Client: My target is a pyridoxamine 5'-phosphate oxidase N-terminal domain-containing protein: MGIKLTKSDITFIKQLPIGRLATATEDCEPIVRPVWPVFDGVYVYIASDPDTPKLEQIESNPQVSIVFDDYDPNNWSNIKGVRIQGEAELLWNGEEYRYAHDLLKEKYPEYRTEEGGWKEGDLPIIKITPTFVNRWSSGSSWKK

My starting nanobody is: EVQLVESGGGLVQAGGSLRLSCVASGISASLIGVAWYRQPPGNERDWVATIAFKTKLYADSVKGRFTVSRDNAKNTLYLQMNSLEPEDTATYYCWDIIRDIWGQGTLVTVSS

Predicted structure:
């Protein structure tokens, strides 16, 4: 299950190499960091190093948010942002893992190198199922 | 080079069926997330259906009538359209979501 994103949302996210992923601790403390996400039109997939705090956070609280933005501080008439809220789960192996791994390698040349690559099972892949989308831009008029 | 080519459009009477094909080249269809869009005459493109991995999503207007599928051996994605209505008249496009590549479209005309 997931929420439908528009073609414009998908195109915007695809062009951006970096998203900002927010997770929460067990005590609901928010934590955010840059990540390398790929979006297949339905799910967002992110490779993560093992044993990082965000994995424990996701396991205890699967609700996450990721934001993508393209702000030009020299031209405020051309800014865009998309925030996706969703539920995260961890993939460690299997058919969906291998699918997501191949997508990540296609988007990020670094993941195809000996230094940046990995074997199935070495790293988890975070899968985000979108549940809510918010978007904004300035170009013509500010609308939700 | 990744390319998508749609086919299978044509004239069909209301209540009929058509199967559209989207043949991919330059990439395995197993790695394609595909959205089908349609553009009725004089209107904007509207989302119809999406298939990514094993997940299939449909617009409310086509649920129960249209089905997406993938045949990896033929490197082809399909849109099966049943119980067609005149309102389904449009040019249908497949779109590779990940690579941002569109086919050129195939026209479907549903007559009363």
């Amino acid at each position: 299950m997931g929420i439908k994103l528009t073609k414009s949302d998908i195109t915007f996210i695809k062009q951006l190499p970096i998203g900002r992923l927010a997770t929460a601790t067990e005590d609901c403390e928010p934590i955010v960091r840059p990540v390398w996400p790929v979006f297949d039109g339905v799910y967002v997939y992110i490779a993560s190093d093992p044993d990082t705090p965000k994995l424990e956070q996701i396991e205890s609280n699967p609700q996450v948010s990721i934001v993508f933005d393209d702000y030009d501080p020299n031209n405020w008439s051309n800014i865009k942002g998309v925030r996706i809220q969703g539920e995260a789960e961890l993939l460690w192996n299997g058919e969906e893992y291998r699918y997501a791994h191949d997508l990540l390698k296609e988007k990020y040349p670094e993941y195809r190198t000996e230094e940046g690559g990995w074997k199935e099972g070495d790293l988890p892949i975070i899968k985000i199922t979108p549940t809510f989308v918010n978007r904004w831009s300035s170009g013509s008029s500010w609308k939700k | 080079e990744v390319q998508l080519v749609e086919s299978g459009g044509g004239l069909v009477q209301a209540g009929g069926s058509l199967r559209l094909s989207c043949v991919a080249s330059g990439i395995s269809a197993s790695l394609i997330g595909v959205a089908w869009y349609r553009q009725p005459p004089g209107n904007e493109r509207d989302w119809v259906a999406t298939i990514a991995f094993k997940t299939k999503l449909y617009a409310d207007s086509v649920k129960g009538r249209f089905t997406v599928s993938r045949d990896n051996a033929k490197n082809t994605l399909y849109l099966q359209m049943n119980s067609l209505e005149p309102e389904d008249t449009a040019t249908y496009y497949c779109w590779d979501i990940i690579r941002d590549i569109w086919g050129q479209g195939t026209l479907v005309t549903v007559s009363s």

Where do they meet?

Consultant: The nanobody covers a target helix bearing Lys7, Ile10 and Lys14, a loop with Asp40, Val42 and Tyr43, and an acidic helix running from Glu95 to Glu106. Numbering is sequential along each chain, not by an antibody scheme. The structures and binding effects are a model's predictions, presumably sensible but never measured.

Client: What about Arg99→Ala? That CDR3 arginine forms a salt bridge with target Glu106.

Consultant: The modelled interaction gets much weaker, and the mutant has no reliable placement on the target. Alanine offers neither reach nor charge, so losing the bridge is the likely cause.

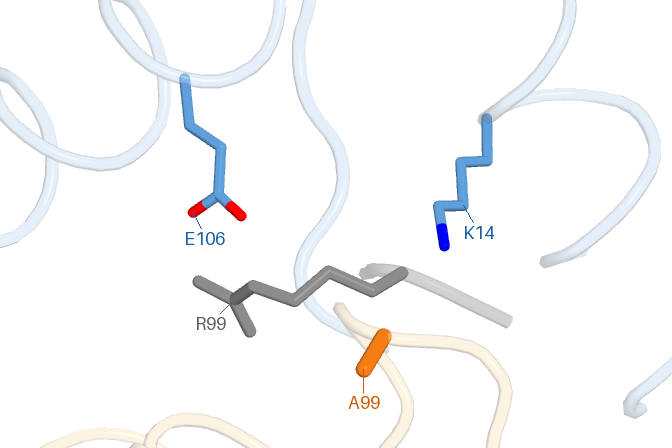
Arg99→Ala near target Lys14 and Glu106, with the old side chain gray, the new one orange and target residues blue. Throughout, dashed lines are the polar contacts of just the one model drawn; the text counts only contacts that most of the models share.

Client: And Ile98→Arg/Asp100→Asn? Ile98 rests against target Asp40 and Leu103, and its backbone hydrogen-bonds to target Lys14, which binder Asp100 also touches.

Consultant: This underperforms badly in silico, leaving no trustworthy pose. Extra positive charge near Lys14 may be unwelcome, but either substitution could be responsible.

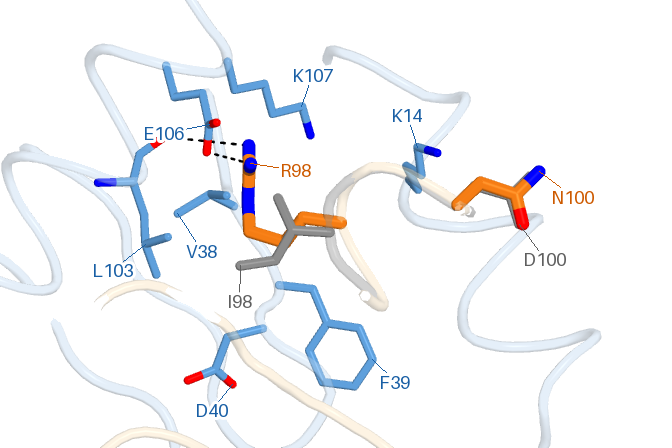
Ile98→Arg/Asp100→Asn among target Lys14, Asp40, Leu103 and Glu106.

Client: In CDR1, Ser30→Lys/Gly33→Ser? The originals only graze target Tyr99 and Asp40, respectively.

Consultant: The mutant outperforms the start in silico and becomes the incumbent, the design that substitutions now build on. Lys30 makes a salt bridge to target Asp102, while Ser33 nestles against Asp40 and hydrogen-bonds to its backbone. Either or both could account for the gain.

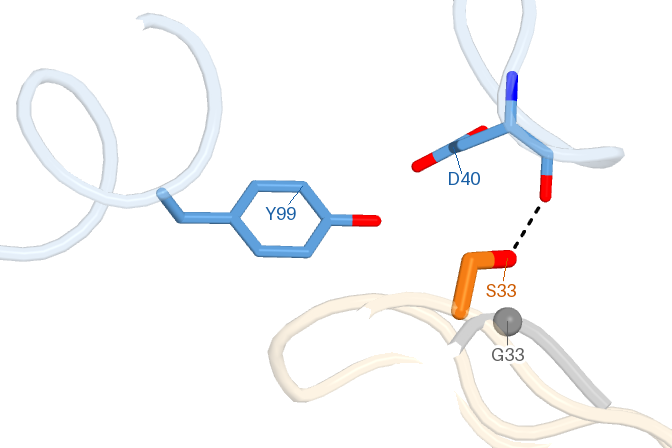
Gly33→Ser beside target Asp40 and Tyr99.

Client: How about Ser33→Asn/Ile97→Asn? Both current residues touch target Asp40.

Consultant: The modelled interaction weakens. Asn33 keeps serine's contacts and the Asn97 backbone bonds to target Lys14, but binder Trp95 leaves target Ile10, and binder positions 97 and 98 leave Asp40. The added hydrogen bond apparently cannot repay the lost packing.

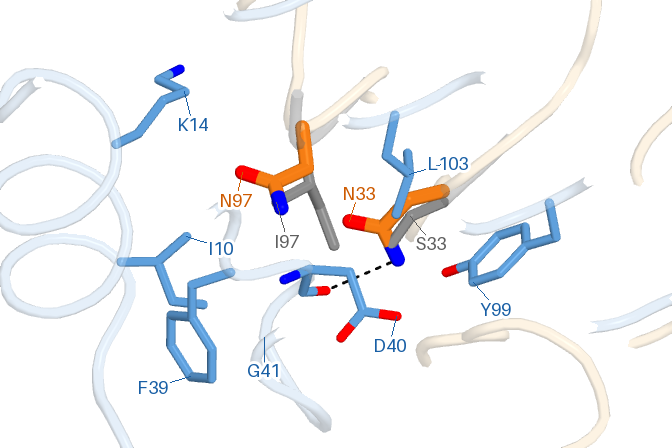
Ser33→Asn/Ile97→Asn with target Ile10, Lys14 and Asp40.

Client: Phe53→Tyr/Asp100→His? Phe53, in CDR2, lies against target Glu95, Glu96 and Tyr99, its backbone bonded to that tyrosine. Asp100 touches target Lys14.

Consultant: It underperforms the incumbent in silico. Tyr53 keeps the packing but trades the Tyr99 bond for one to Glu96's backbone, and His100 touches target Ile10, Thr11 and Lys14. That trade, or removing an acid near Lys14, may outweigh the broader contact.

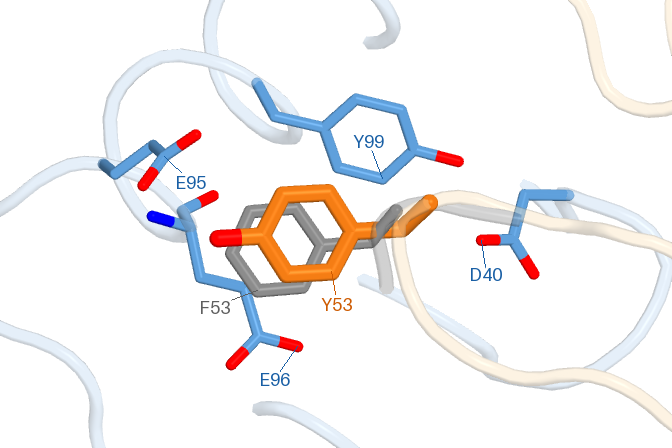
Phe53→Tyr against target Glu95, Glu96 and Tyr99.

Client: What of Ala29→Ser/Ile32→Leu? Ala29 has no lasting contact, and Ile32 leans on target Tyr99 and Leu103.

Consultant: The modelled interaction gets much stronger, making this the incumbent. Ser29 has no regular partner either, while Leu32 keeps both neighbours and adds target Asp102. Leucine branches farther from the backbone and may fit this helix better, though the pair alone cannot settle the credit.

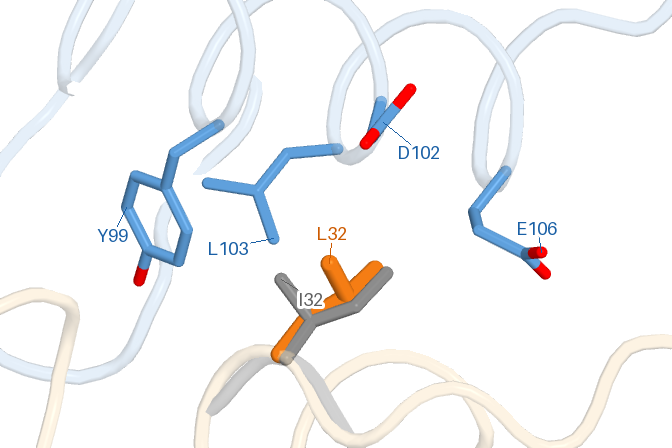
Ile32→Leu beside target Tyr99, Asp102 and Leu103.

Client: Ala52→Glu? The alanine sits against target Val42.

Consultant: In silico, it underperforms. Glu52 contacts target Asp40, Val42 and Tyr43 and hydrogen-bonds to Tyr45, but its charge lands near target Asp40 and Glu96. Repulsion probably dominates, and binder Phe53 also loses its bond to target Tyr99.

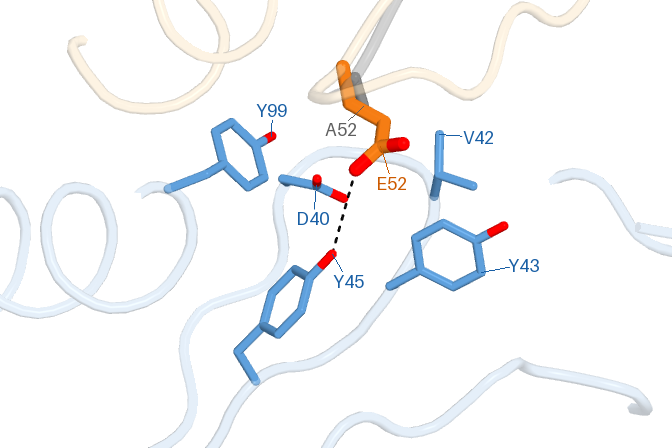
Ala52→Glu among target Asp40, Val42, Tyr43 and Tyr45.

Client: And Ser29→Val, where the serine has no consistent target contact?

Consultant: The result is a weaker modelled interaction. Valine finds no partner, yet its neighbours rearrange. Binder Leu31, Ser33 and Ile97 gain contacts, while Lys30 loses its salt bridge and Leu32 leaves target Tyr99 and Asp102. Position 29 may therefore act through loop shape.

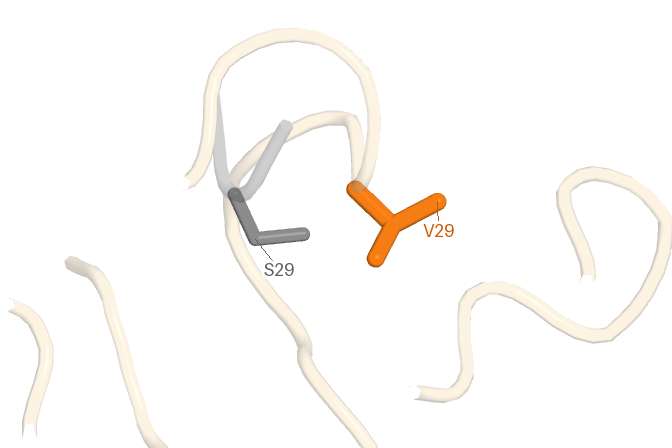
Ser29→Val, with the old binder overlaid on the new pose.

Client: Thr55→Leu/Ile97→Lys? Thr55 touches target Val42 and hydrogen-bonds to Tyr43. Ile97 now contacts target Ile10 and Asp40.

Consultant: This mutant underperforms heavily in silico, with no dependable pose to inspect. Leucine lacks threonine's hydroxyl, and lysine puts charge in a partly nonpolar spot; either could be costly.

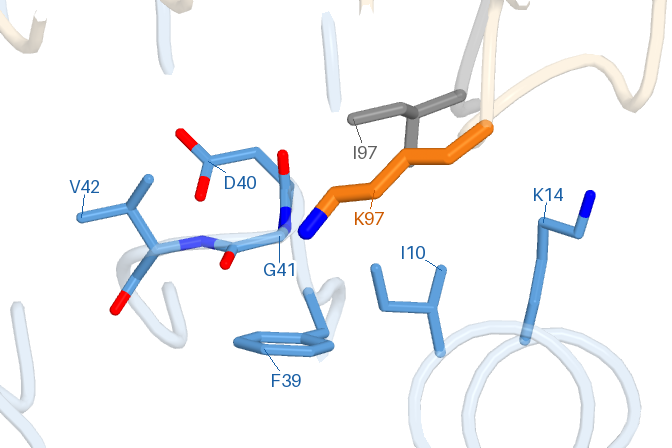
Ile97→Lys, overlaid on the earlier design's pose, near target Ile10, Lys14 and Asp40.

Client: Lys30→Glu/Arg99→Ser? These form salt bridges with target Asp102 and Glu106, respectively.

Consultant: The modelled interaction becomes far weaker. Glu30 merely brushes target Tyr99, and Ser99 target Lys14. Binder Leu32 loses its packing, although Ser33 and Ile97 gain contacts. The two positive charges likely help hold the binder against the acidic helix.

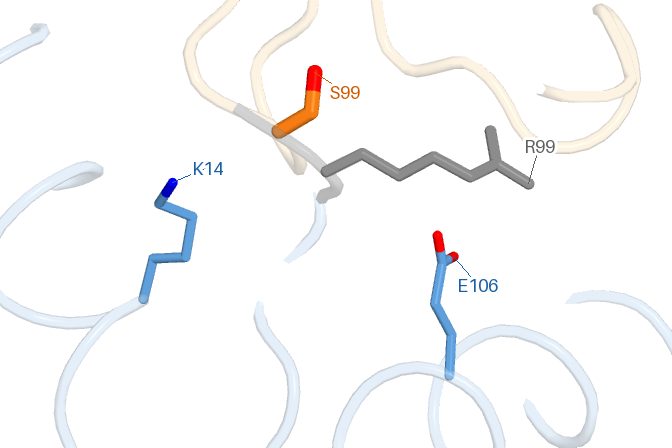
Arg99→Ser near target Lys14 and Glu106.

Client: What about Ser28→Gly? That serine makes no persistent contact.

Consultant: It outperforms in silico and takes over as incumbent. Gly28 only skims target Glu106, so contacts do not explain the gain. Glycine's backbone freedom might help CDR1 settle.

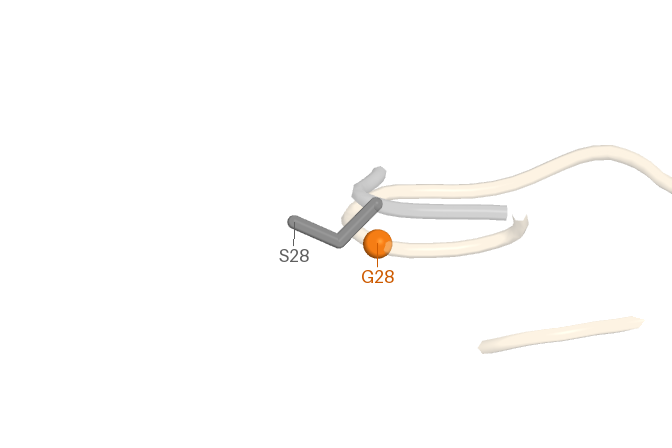
Ser28→Gly, with no target residue near enough to draw.

Client: Leu32→Ser/Ala59→Asp? Leu32 lies against target Tyr99, Asp102 and Leu103, while Ala59 has no stable partner.

Consultant: The modelled interaction weakens sharply. Asp59 gains a salt bridge to target Lys4, but Ser32 hardly reaches Tyr99 and Leu103. Lost hydrophobic bulk at 32 seems the likelier cause.

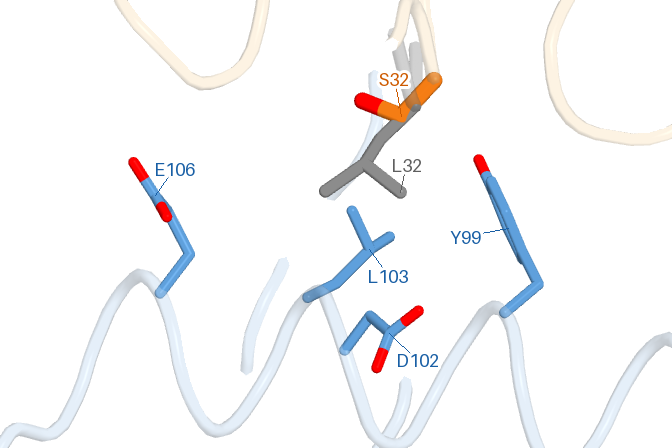
Leu32→Ser beside target Tyr99, Asp102 and Leu103.

Client: Phe53→Arg? The ring rests on target Glu95, Glu96 and Tyr99.

Consultant: Arginine underperforms in silico. It keeps those neighbours and forms salt bridges with both glutamates, but approaches target Lys127. Binder Lys63 also nears target Lys4, and binder Thr55 loses packing against target Tyr43. Repulsion and a shifted fit may outweigh the bridges.

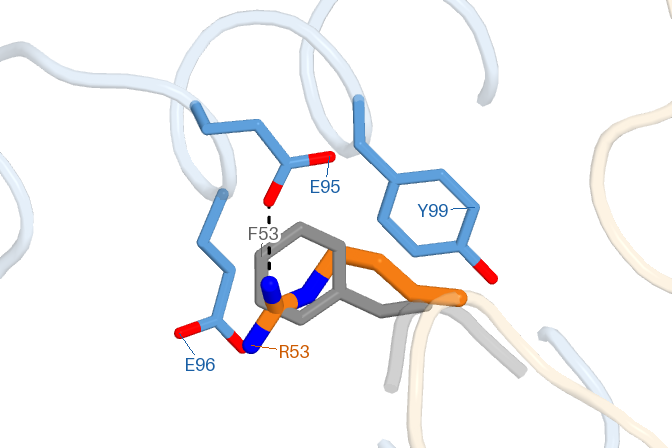
Phe53→Arg against target Glu95, Glu96 and Tyr99.

Client: Thr50→Tyr? The threonine just brushes target Val42.

Consultant: Here the modelled interaction is much weaker. Tyr50 reaches target Ile10, while binder Ile98 comes away from target Asp40. The large ring may crowd the interface.

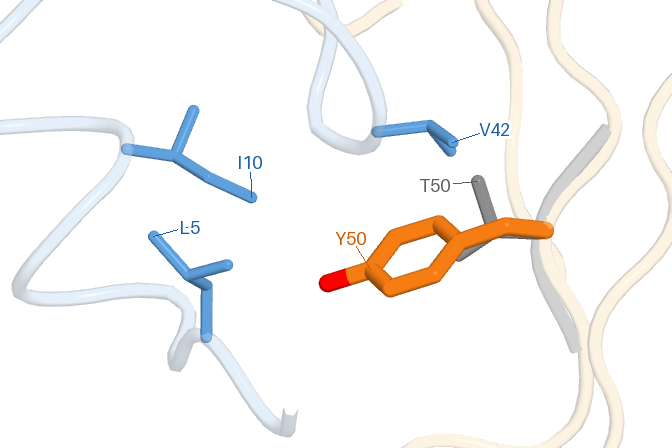
Thr50→Tyr among target Leu5, Ile10 and Val42.

Client: And Gly28→Ser/Leu32→Ile? Gly28 skims target Glu106, and Leu32 contacts target Tyr99, Asp102 and Leu103.

Consultant: It underperforms by a wide margin in silico. Ser28 has no lasting contact, and Ile32 misses Asp102. Position 28 alone has a smaller effect, which suggests that leucine's shape matters in its own right.

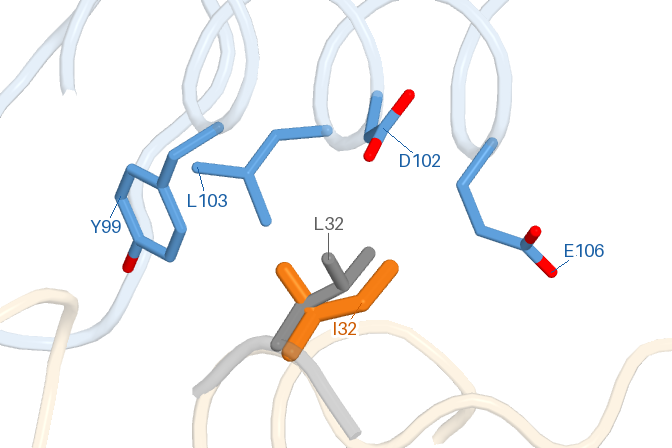
Leu32→Ile beside target Tyr99, Asp102 and Leu103.

Client: Which design comes out best?

Consultant: The one carrying Ser28→Gly/Ala29→Ser/Ser30→Lys/Ile32→Leu/Gly33→Ser, which far outperforms the start in silico and has a confidently predicted interface: EVQLVESGGGLVQAGGSLRLSCVASGIGSKLLSVAWYRQPPGNERDWVATIAFKTKLYADSVKGRFTVSRDNAKNTLYLQMNSLEPEDTATYYCWDIIRDIWGQGTLVTVSS

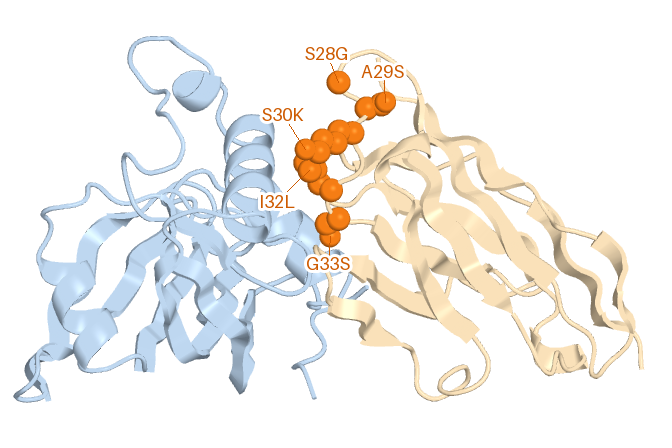
The final complex, with the target pale blue, the binder pale orange and side chains that differ from the start as orange spheres.

Client: So what does this target want from a binder?

Consultant: Along its acidic helix, the predictions favor positive charges around well-fitted hydrophobic side chains. Binder Lys30, Lys54 and Arg99 pair with target Asp102, Glu95 and Glu106, respectively, while binder Leu32, Phe53 and Ile98 cover the surface around target Tyr99 and Leu103.

At the target's Asp40 loop, they favor small residues at binder positions 33 and 52, with Ser33 and Thr55 supplying hydrogen bonds and Leu57 and Ile97 supplying packing. Binder Tyr37, Trp95 and Trp102 cover target Lys7, though no mutant tests them. Gly28 and Ser29 seem to suit CDR1 despite making little contact.

The predictions argue against removing the salt bridges to the acidic helix, shrinking Leu32, or placing valine at binder position 29, a bulky ring at 50, an acid at 52 or arginine at 53. They seldom reward a new contact that disturbs the existing fit.